# Editing a nanobody against the sulfur carrier protein ThiS

Target, ThiS from Natronospirillum: MSTARQTHTEQDIIKVSVQGARHRLPAGQTLSDALTELGLIGTGSQSGGVALAVNQEVVPASEWPQRTLVDGDQIQLFQAIAGG

Starting nanobody, numbered sequentially along the chain: DVQLVESGGGLVQPGGSLRLSCAASGRPVSTLVNGWFRQAPGKAREFVVAINRRGDTADAVSLEGRFTISRDNAKNTVYLQINSLRPEDTAVYYCASSPSGLISTVIDAGYVDYWGQGTLVTVSS

A model of the two together, with the target as the first chain:
Amino acid sequence: MSTARQTHTEQDIIKVSVQGARHRLPAGQTLSDALTELGLIGTGSQSGGVALAVNQEVVPASEWPQRTLVDGDQIQLFQAIAGG
Amino acid sequence: DVQLVESGGGLVQPGGSLRLSCAASGRPVSTLVNGWFRQAPGKAREFVVAINRRGDTADAVSLEGRFTISRDNAKNTVYLQINSLRPEDTAVYYCASSPSGLISTVIDAGYVDYWGQGTLVTVSS
Repeated sequence: MSTARQTHTEQDIIKVSVQGARHRLPAGQTLSDALTELGLIGTGSQSGGVALAVNQEVVPASEWPQRTLVDGDQIQLFQAIAGG
Repeated sequence: DVQLVESGGGLVQPGGSLRLSCAASGRPVSTLVNGWFRQAPGKAREFVVAINRRGDTADAVSLEGRFTISRDNAKNTVYLQINSLRPEDTAVYYCASSPSGLISTVIDAGYVDYWGQGTLVTVSS
């Protein structure tokens, strides 16, 4: 009911930053979907030990398919191995 | 294969605006992801803006939204609109493209497939 009225505006677009690049994305995407679609990780399970933080909080890879992105989210990718 | 030719650079006043053009040949820009980078004297080439085939855009957060990319498929041309120019925007601006469908290939300079020769923008102090 309430979503029908708001879907007639540009409020369906969110702005999410990744490593200093601000992306204009459709609302409702998960971390996993967005990372794959933007080409920031491979299409399979993560490889090379990539870790991720959203708004300075580490988000484990098991949670990426469940973390819905919201406007203003700041995503950082980094090495996940010991020492990094 | 793909050739990119930038134009529109020059000397501008602080606070002004400028539009750069990137004429592409060899392939339709609609089949490419496109972007703009810049290189200031003594600095590394840095990402400015990008657009994928669907029209989704990305811009460098550090540039505070002053840079906008657009595309005219009929003219096979990509544009960079620069607003509120500052002396630190002085740089050579490069058009970039990739046949990939992934916008990341024109955000990281190391993955760019095609570069233009660059156009110099000088913002007076």

Every structure and outcome here is a model's prediction, and none is an experimental result.

## Histidine in place of Asp59

Each design is compared with the template, the best design so far, which at first is the starting nanobody. What is modeled in this case is histidine in place of Asp59, and it appears to impair binding severely.

The binder's Asp59, in CDR2, forms salt bridges with Arg22 and Arg24 on a target strand. It also lies against Arg22 and shares a backbone hydrogen bond with it. The histidine variant has no reliable docked position, plausibly because a mostly neutral ring cannot replace a carboxylate beside arginines.

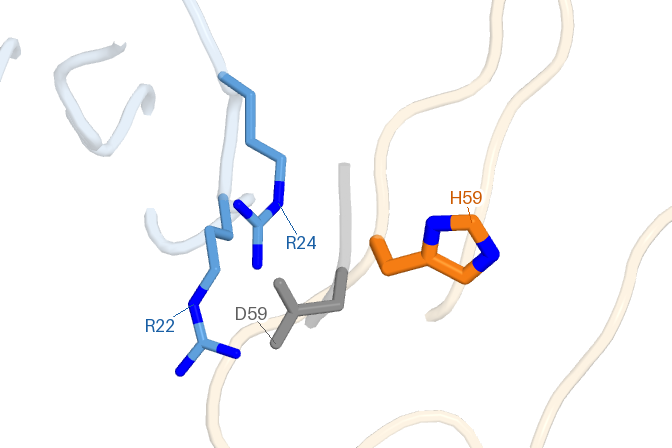
Histidine in place of Asp59 near target Arg22 and Arg24, with the old side chain gray, the new one orange and the target's residues blue. Throughout, dashed lines are the polar contacts of just the one model drawn; the text follows the consensus of the predictions, so the two can differ.

## Glutamine in place of Ile107

Glutamine in place of Ile107 is predicted to weaken binding. In the template, this CDR3 isoleucine rests on the target's Ala21, whereas the variant cannot be placed with confidence. An alanine methyl group offers no hydrogen bonds to a polar amide, so the edit probably gives up a hydrophobic contact for nothing.

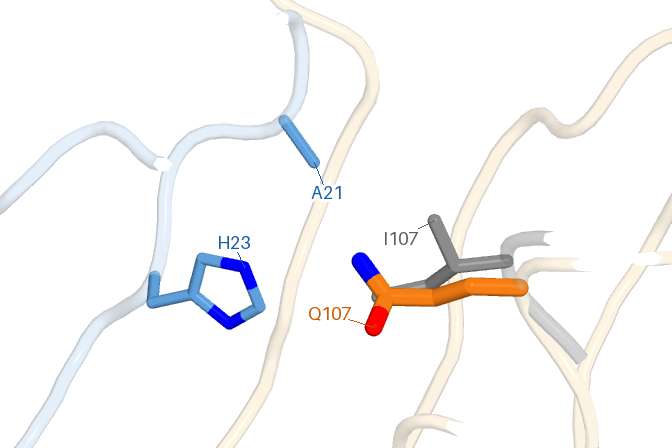
Glutamine in place of Ile107, with target Ala21 and His23.

## Phenylalanine in place of Asp59

If phenylalanine is put in place of Asp59, binding is expected to be far poorer. The model no longer settles on a bound arrangement. Aromatic rings can stack against arginine, but that possibility does not seem to compensate for losing the salt bridges to the target's Arg22 and Arg24.

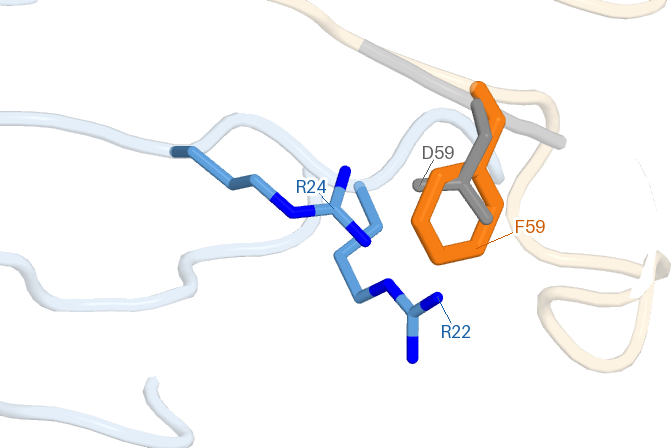
Phenylalanine in place of Asp59, overlaid on the template's pose, with target Arg22 and Arg24.

## Aspartate in place of Ser104

Here is the call for aspartate in place of Ser104: predicted binding is down. This CDR3 serine sits where a target helix gives way to a loop. It pairs backbone to backbone with the target's Leu38, hydrogen bonds to the main chain of Leu38 and Gly39, and nestles against Gly39.

With aspartate, the docking becomes uncertain. A serine hydroxyl can donate a hydrogen bond and a carboxylate cannot, which may matter at the end of a helix, where backbone carbonyls tend to be exposed.

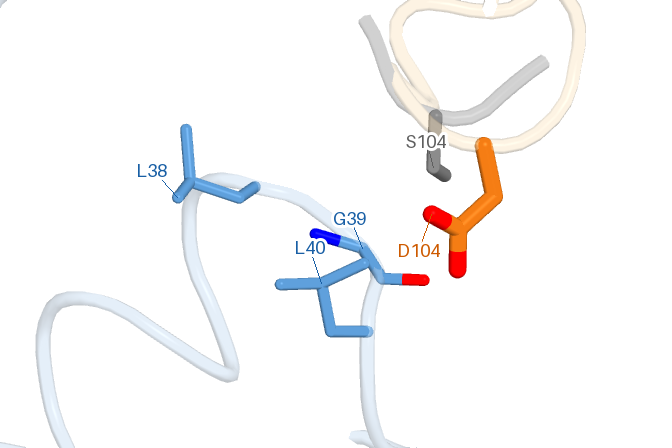
Aspartate in place of Ser104, overlaid on the template's pose, with target Leu38, Gly39 and Leu40.

## Glutamine in place of Asp59

With glutamine in place of Asp59, computed binding is much worse. No dependable pose emerges. Glutamine can still form hydrogen bonds, but it is longer than aspartate and uncharged, which suggests that polarity alone does not satisfy the target's Arg22 and Arg24.

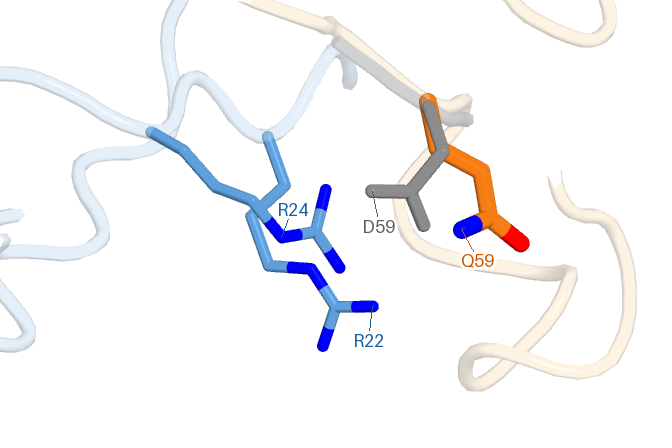
Glutamine in place of Asp59, overlaid on the template's pose, with target Arg22 and Arg24.

## Valine in place of Thr57

The variant with valine in place of Thr57 is predicted to bind less avidly than the template. The CDR2 threonine makes a backbone hydrogen bond with the target's Arg24, and the variant's placement is unresolved. Valine has nearly the same shape and could make the same bond, so that contact does not explain the loss. Perhaps the threonine hydroxyl helps hold the local conformation.

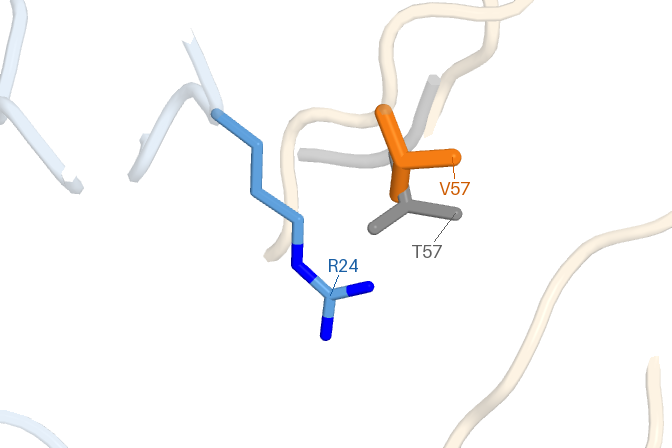
Valine in place of Thr57, with target Arg24.

## Aspartate in place of Ala58

This design has aspartate in place of Ala58, and it appears to impair modeled binding greatly. The CDR2 alanine fits against the target's His23, between the binder residues that pair with the target's backbone. The aspartate variant finds no convincing fit. Although the target has arginines nearby, a larger, charged group may be hard to accommodate in the space a methyl occupies.

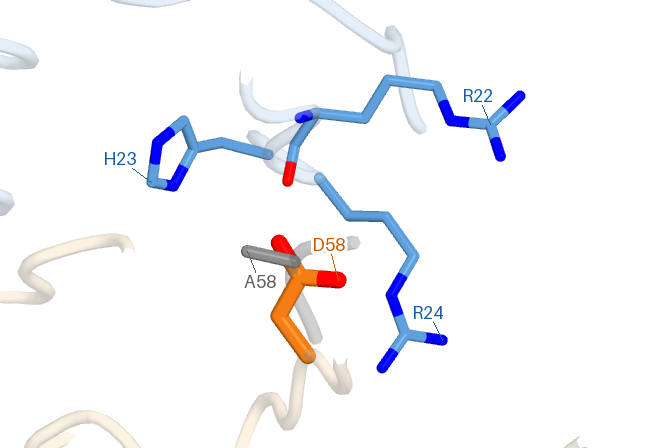
Aspartate in place of Ala58, with target Arg22, His23 and Arg24.

## Leucine in place of Asp59

Leucine in place of Asp59 sharply weakens predicted binding. The binder's position on the target is again in doubt. Leucine branches much as aspartate does but offers only hydrocarbon to the target's Arg22 and Arg24, so the result points to charge as the property that matters.

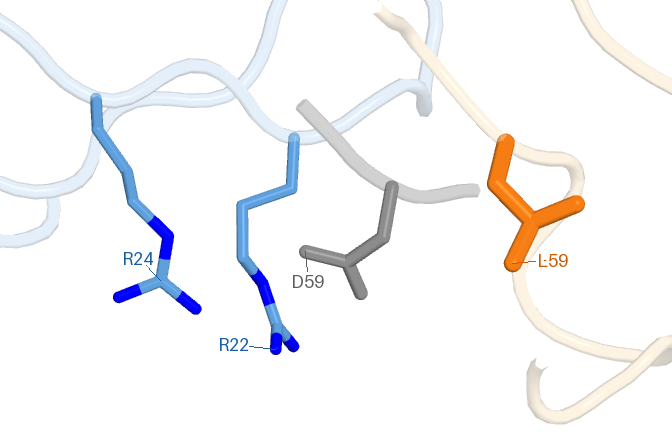
Leucine in place of Asp59, with target Arg22 and Arg24.

## Serine in place of Gly110

If serine is put in place of Gly110, binding is expected to be far better. Neither residue keeps a steady contact with the target from this CDR3 position, so direct contacts do not explain the gain. Glycine allows unusual backbone freedom, and serine may help hold the loop in a shape suited to binding. This design becomes the template.

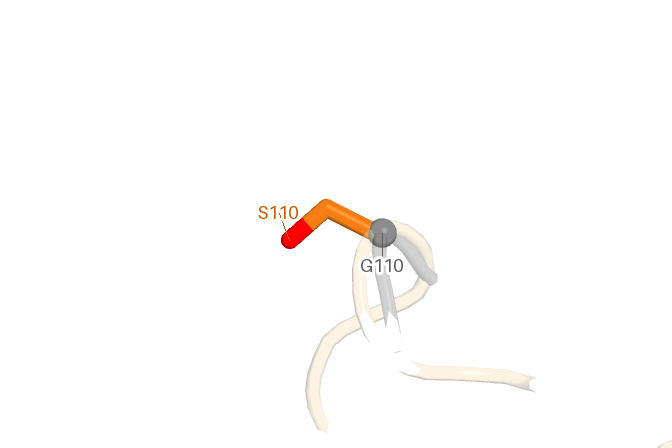
Serine in place of Gly110, with no target residue near enough to draw.

## Phenylalanine in place of Leu102

The call for phenylalanine in place of Leu102 is that predicted binding is about flat. The CDR3 leucine touches the target's Gly39, and the larger ring spreads over Glu37, Leu38 and Gly39. Elsewhere, the binder's Ser104 stops packing against Gly39, while Asp59 regains the salt bridge to target Arg24 that the current template lacks. These shifts may offset one another. The template keeps leucine.

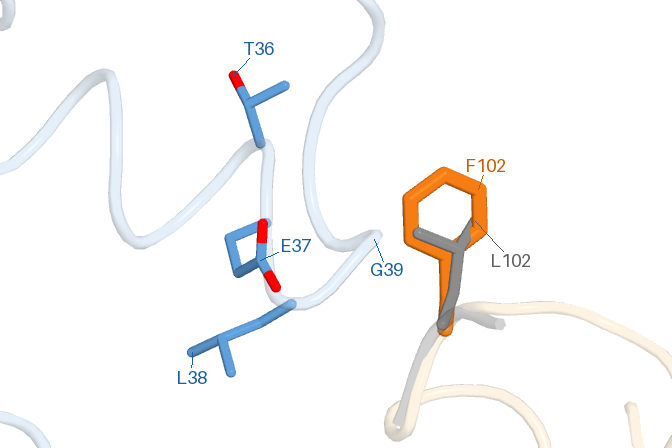
Phenylalanine in place of Leu102, with target Thr36, Glu37, Leu38 and Gly39.

## Arginine in place of Thr57

With arginine in place of Thr57, modeled binding is far worse. The template's backbone hydrogen bond to target Arg24 gives way to a complex the model cannot pin down. Like valine, arginine removes the hydroxyl. It also brings bulk and a positive charge close to a target arginine, which could account for the heavier penalty.

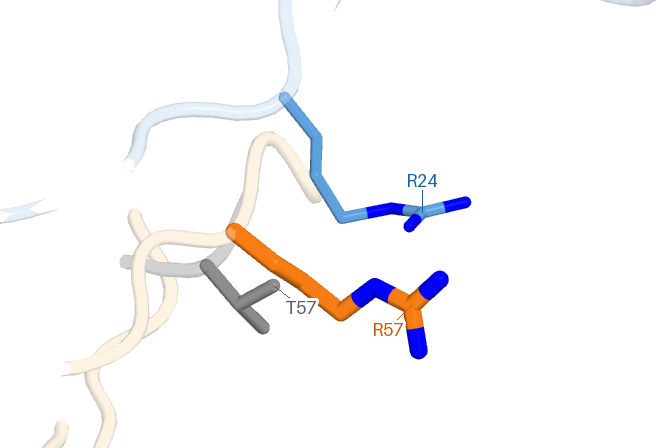
Arginine in place of Thr57, with target Arg24.

## Leucine in place of Asp56

The variant with leucine in place of Asp56 is predicted to bind more avidly than the template. In CDR2, the aspartate holds its negative charge close to the target's Glu37. Leucine removes that pairing of like charges and lies against the target's Pro26. Relief of repulsion and the new hydrophobic contact may both contribute, and one edit cannot separate them. Leu56 joins Ser110 in the template.

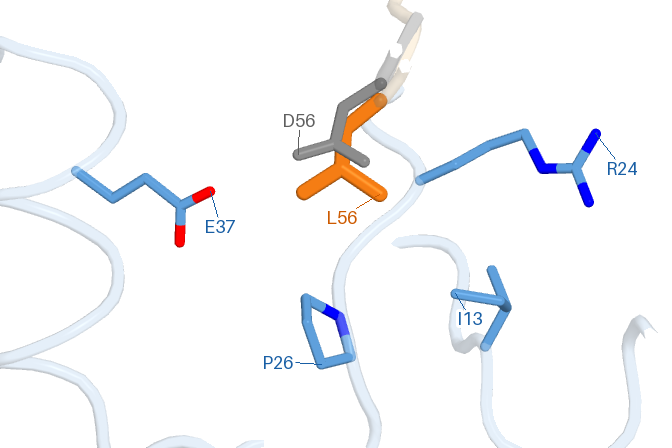
Leucine in place of Asp56, with target Ile13, Arg24, Pro26 and Glu37.

## Histidine in place of Leu102

What is modeled here is histidine in place of Leu102, and it appears to leave binding essentially unaffected. Where leucine meets only the target's Gly39, histidine lies against Leu38 and Gly39 and hydrogen bonds to the backbone of Glu37 and Gly39. New hydrogen bonds often just replace bonds to water, which may be why they bring no clear benefit. Leucine stays at this seemingly tolerant position.

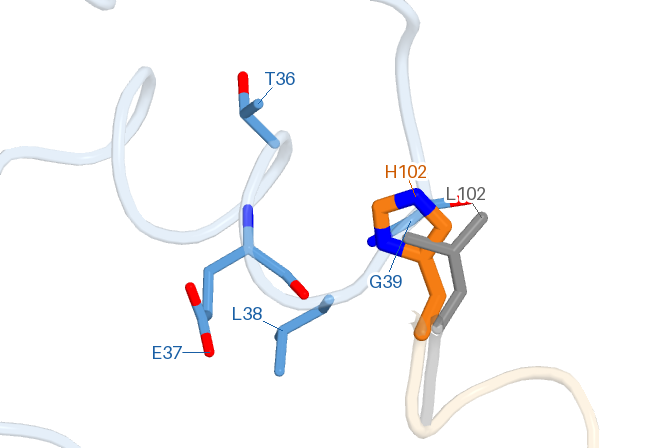
Histidine in place of Leu102, with target Thr36, Glu37, Leu38 and Gly39.

## Tyrosine in place of Ile103

Tyrosine in place of Ile103 is expected to weaken binding. The CDR3 isoleucine packs against the target's Leu38. Tyrosine keeps that contact, reaches the target's His23 and makes its own backbone hydrogen bond with Leu38.

However, the binder's Ser104 loses its backbone pairing with Leu38, and Ile107 leaves the target's Ala21. The large ring seems to shift the loop, costing its neighbors more than it gains. The template keeps isoleucine.

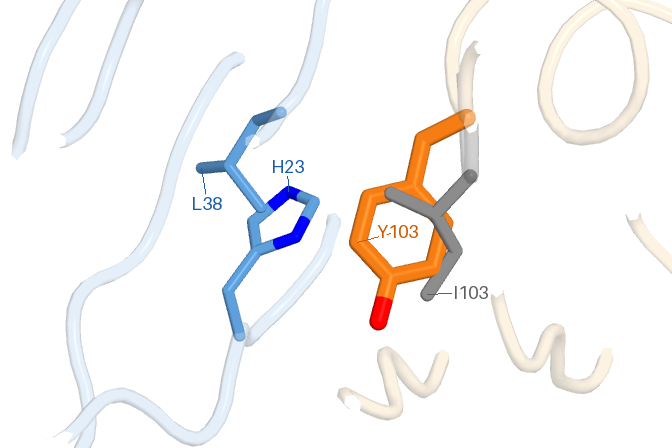
Tyrosine in place of Ile103, with target His23 and Leu38.

## Tryptophan in place of Arg54

If tryptophan is put in place of Arg54, binding is predicted to be poorer. The CDR2 arginine forms a salt bridge with Glu37 on the target's helix, while tryptophan makes no lasting contact with the target. The simplest reading is that a useful charge pair is lost and nothing replaces it.

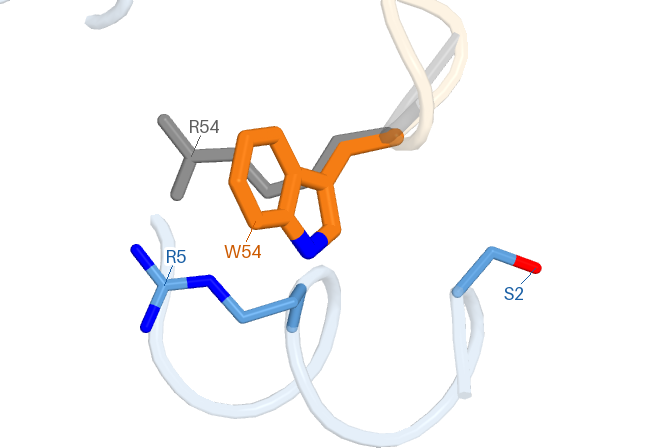
Tryptophan in place of Arg54, with the earlier binder overlaid on the new pose and target Ser2 and Arg5 drawn.

## Aspartate in place of Asn52

Here is the call for aspartate in place of Asn52: predicted binding is up. The CDR2 asparagine only grazes the target's Glu37, and aspartate has no persistent target contact. The gains appear in CDR3, where the binder's Leu102 now meets target Leu38 and Ser104 meets target Leu40. The effect is probably indirect, perhaps a small change in how the loops sit. Asp52 is carried into the template.

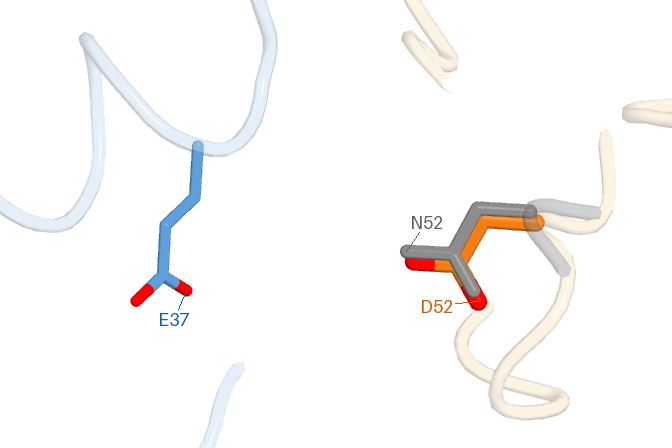
Aspartate in place of Asn52, with target Glu37.

## Proline in place of Ala58

With proline in place of Ala58, computed binding is much worse. Alanine lies against the target's His23, but the proline variant has no trustworthy pose. Proline lacks a backbone NH and restricts the chain, so it may disturb the backbone hydrogen bonds of the binder's Thr57 and Asp59. Together with the aspartate result, this suggests a need for a small residue with an ordinary backbone.

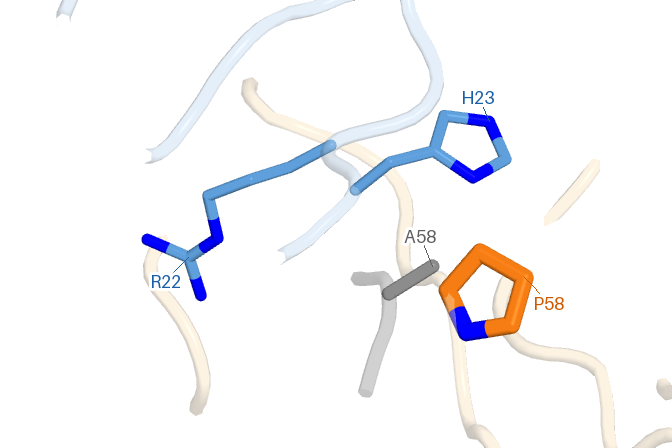
Proline in place of Ala58, with target Arg22 and His23.

## Tyrosine in place of Asp59

The variant with tyrosine in place of Asp59 is expected to bind far less avidly than the template. The aspartate's salt bridge with target Arg22 is removed, and the docking is again indeterminate. Tyrosine shares the lack of negative charge with histidine, phenylalanine, glutamine and leucine, and that is the likeliest common cause of their large losses.

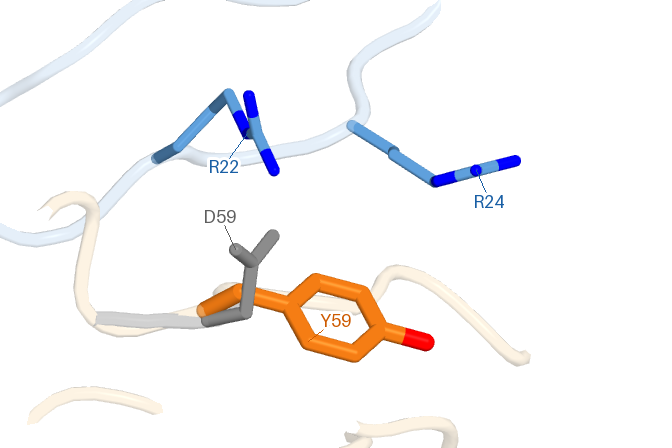
Tyrosine in place of Asp59, overlaid on the template's pose, with target Arg22 and Arg24.

## The resulting design

The best design overall has aspartate in place of Asn52, leucine in place of Asp56 and serine in place of Gly110. It is predicted to bind far better than the starting nanobody, and its modeled interface is moderately confident.

Final sequence: DVQLVESGGGLVQPGGSLRLSCAASGRPVSTLVNGWFRQAPGKAREFVVAIDRRGLTADAVSLEGRFTISRDNAKNTVYLQINSLRPEDTAVYYCASSPSGLISTVIDASYVDYWGQGTLVTVSS

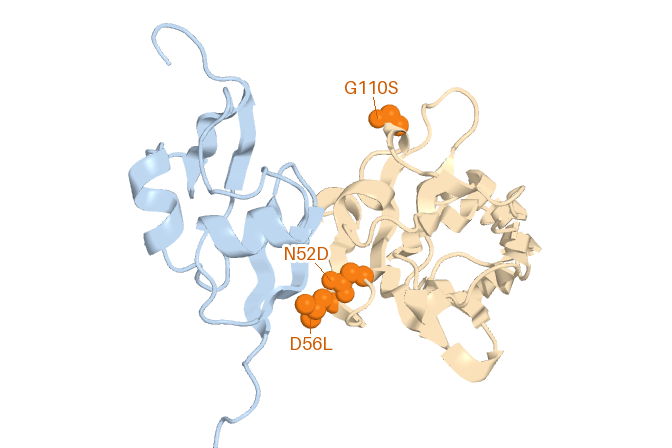
The whole final complex, with the target pale blue, the binder pale orange and the side chains that differ from the start as orange spheres.

## What ThiS asks of a binder

The predictions favor a binder that runs along the target from Gly20 to Arg24, making backbone hydrogen bonds through Thr57, Asp59 and the framework residue Val61. On the binder, position 59 needs aspartate's negative charge facing target Arg22, position 58 a small alanine against His23, and position 57 a compact, polar threonine. Near the target's Glu37, the predictions favor a positive arginine at binder position 54 and a hydrophobic leucine at 56, which reaches Pro26.

In CDR3, they favor isoleucine at 103 against target Leu38, isoleucine at 107 against Ala21, and serine at 104 to hydrogen bond with the backbone of Leu38 and Gly39. Binder position 102 accepts leucine, phenylalanine or histidine about equally. Ser110 and Asp52 are favored too, though neither steadily touches the target.

The predictions argue against removing the binder's charge at 54 or 59, placing an acid at 56, 58 or 104, and using proline at 58. They also disfavor valine or arginine at 57, a polar amide at 107, and a ring at 103 that gains contacts at its neighbors' expense.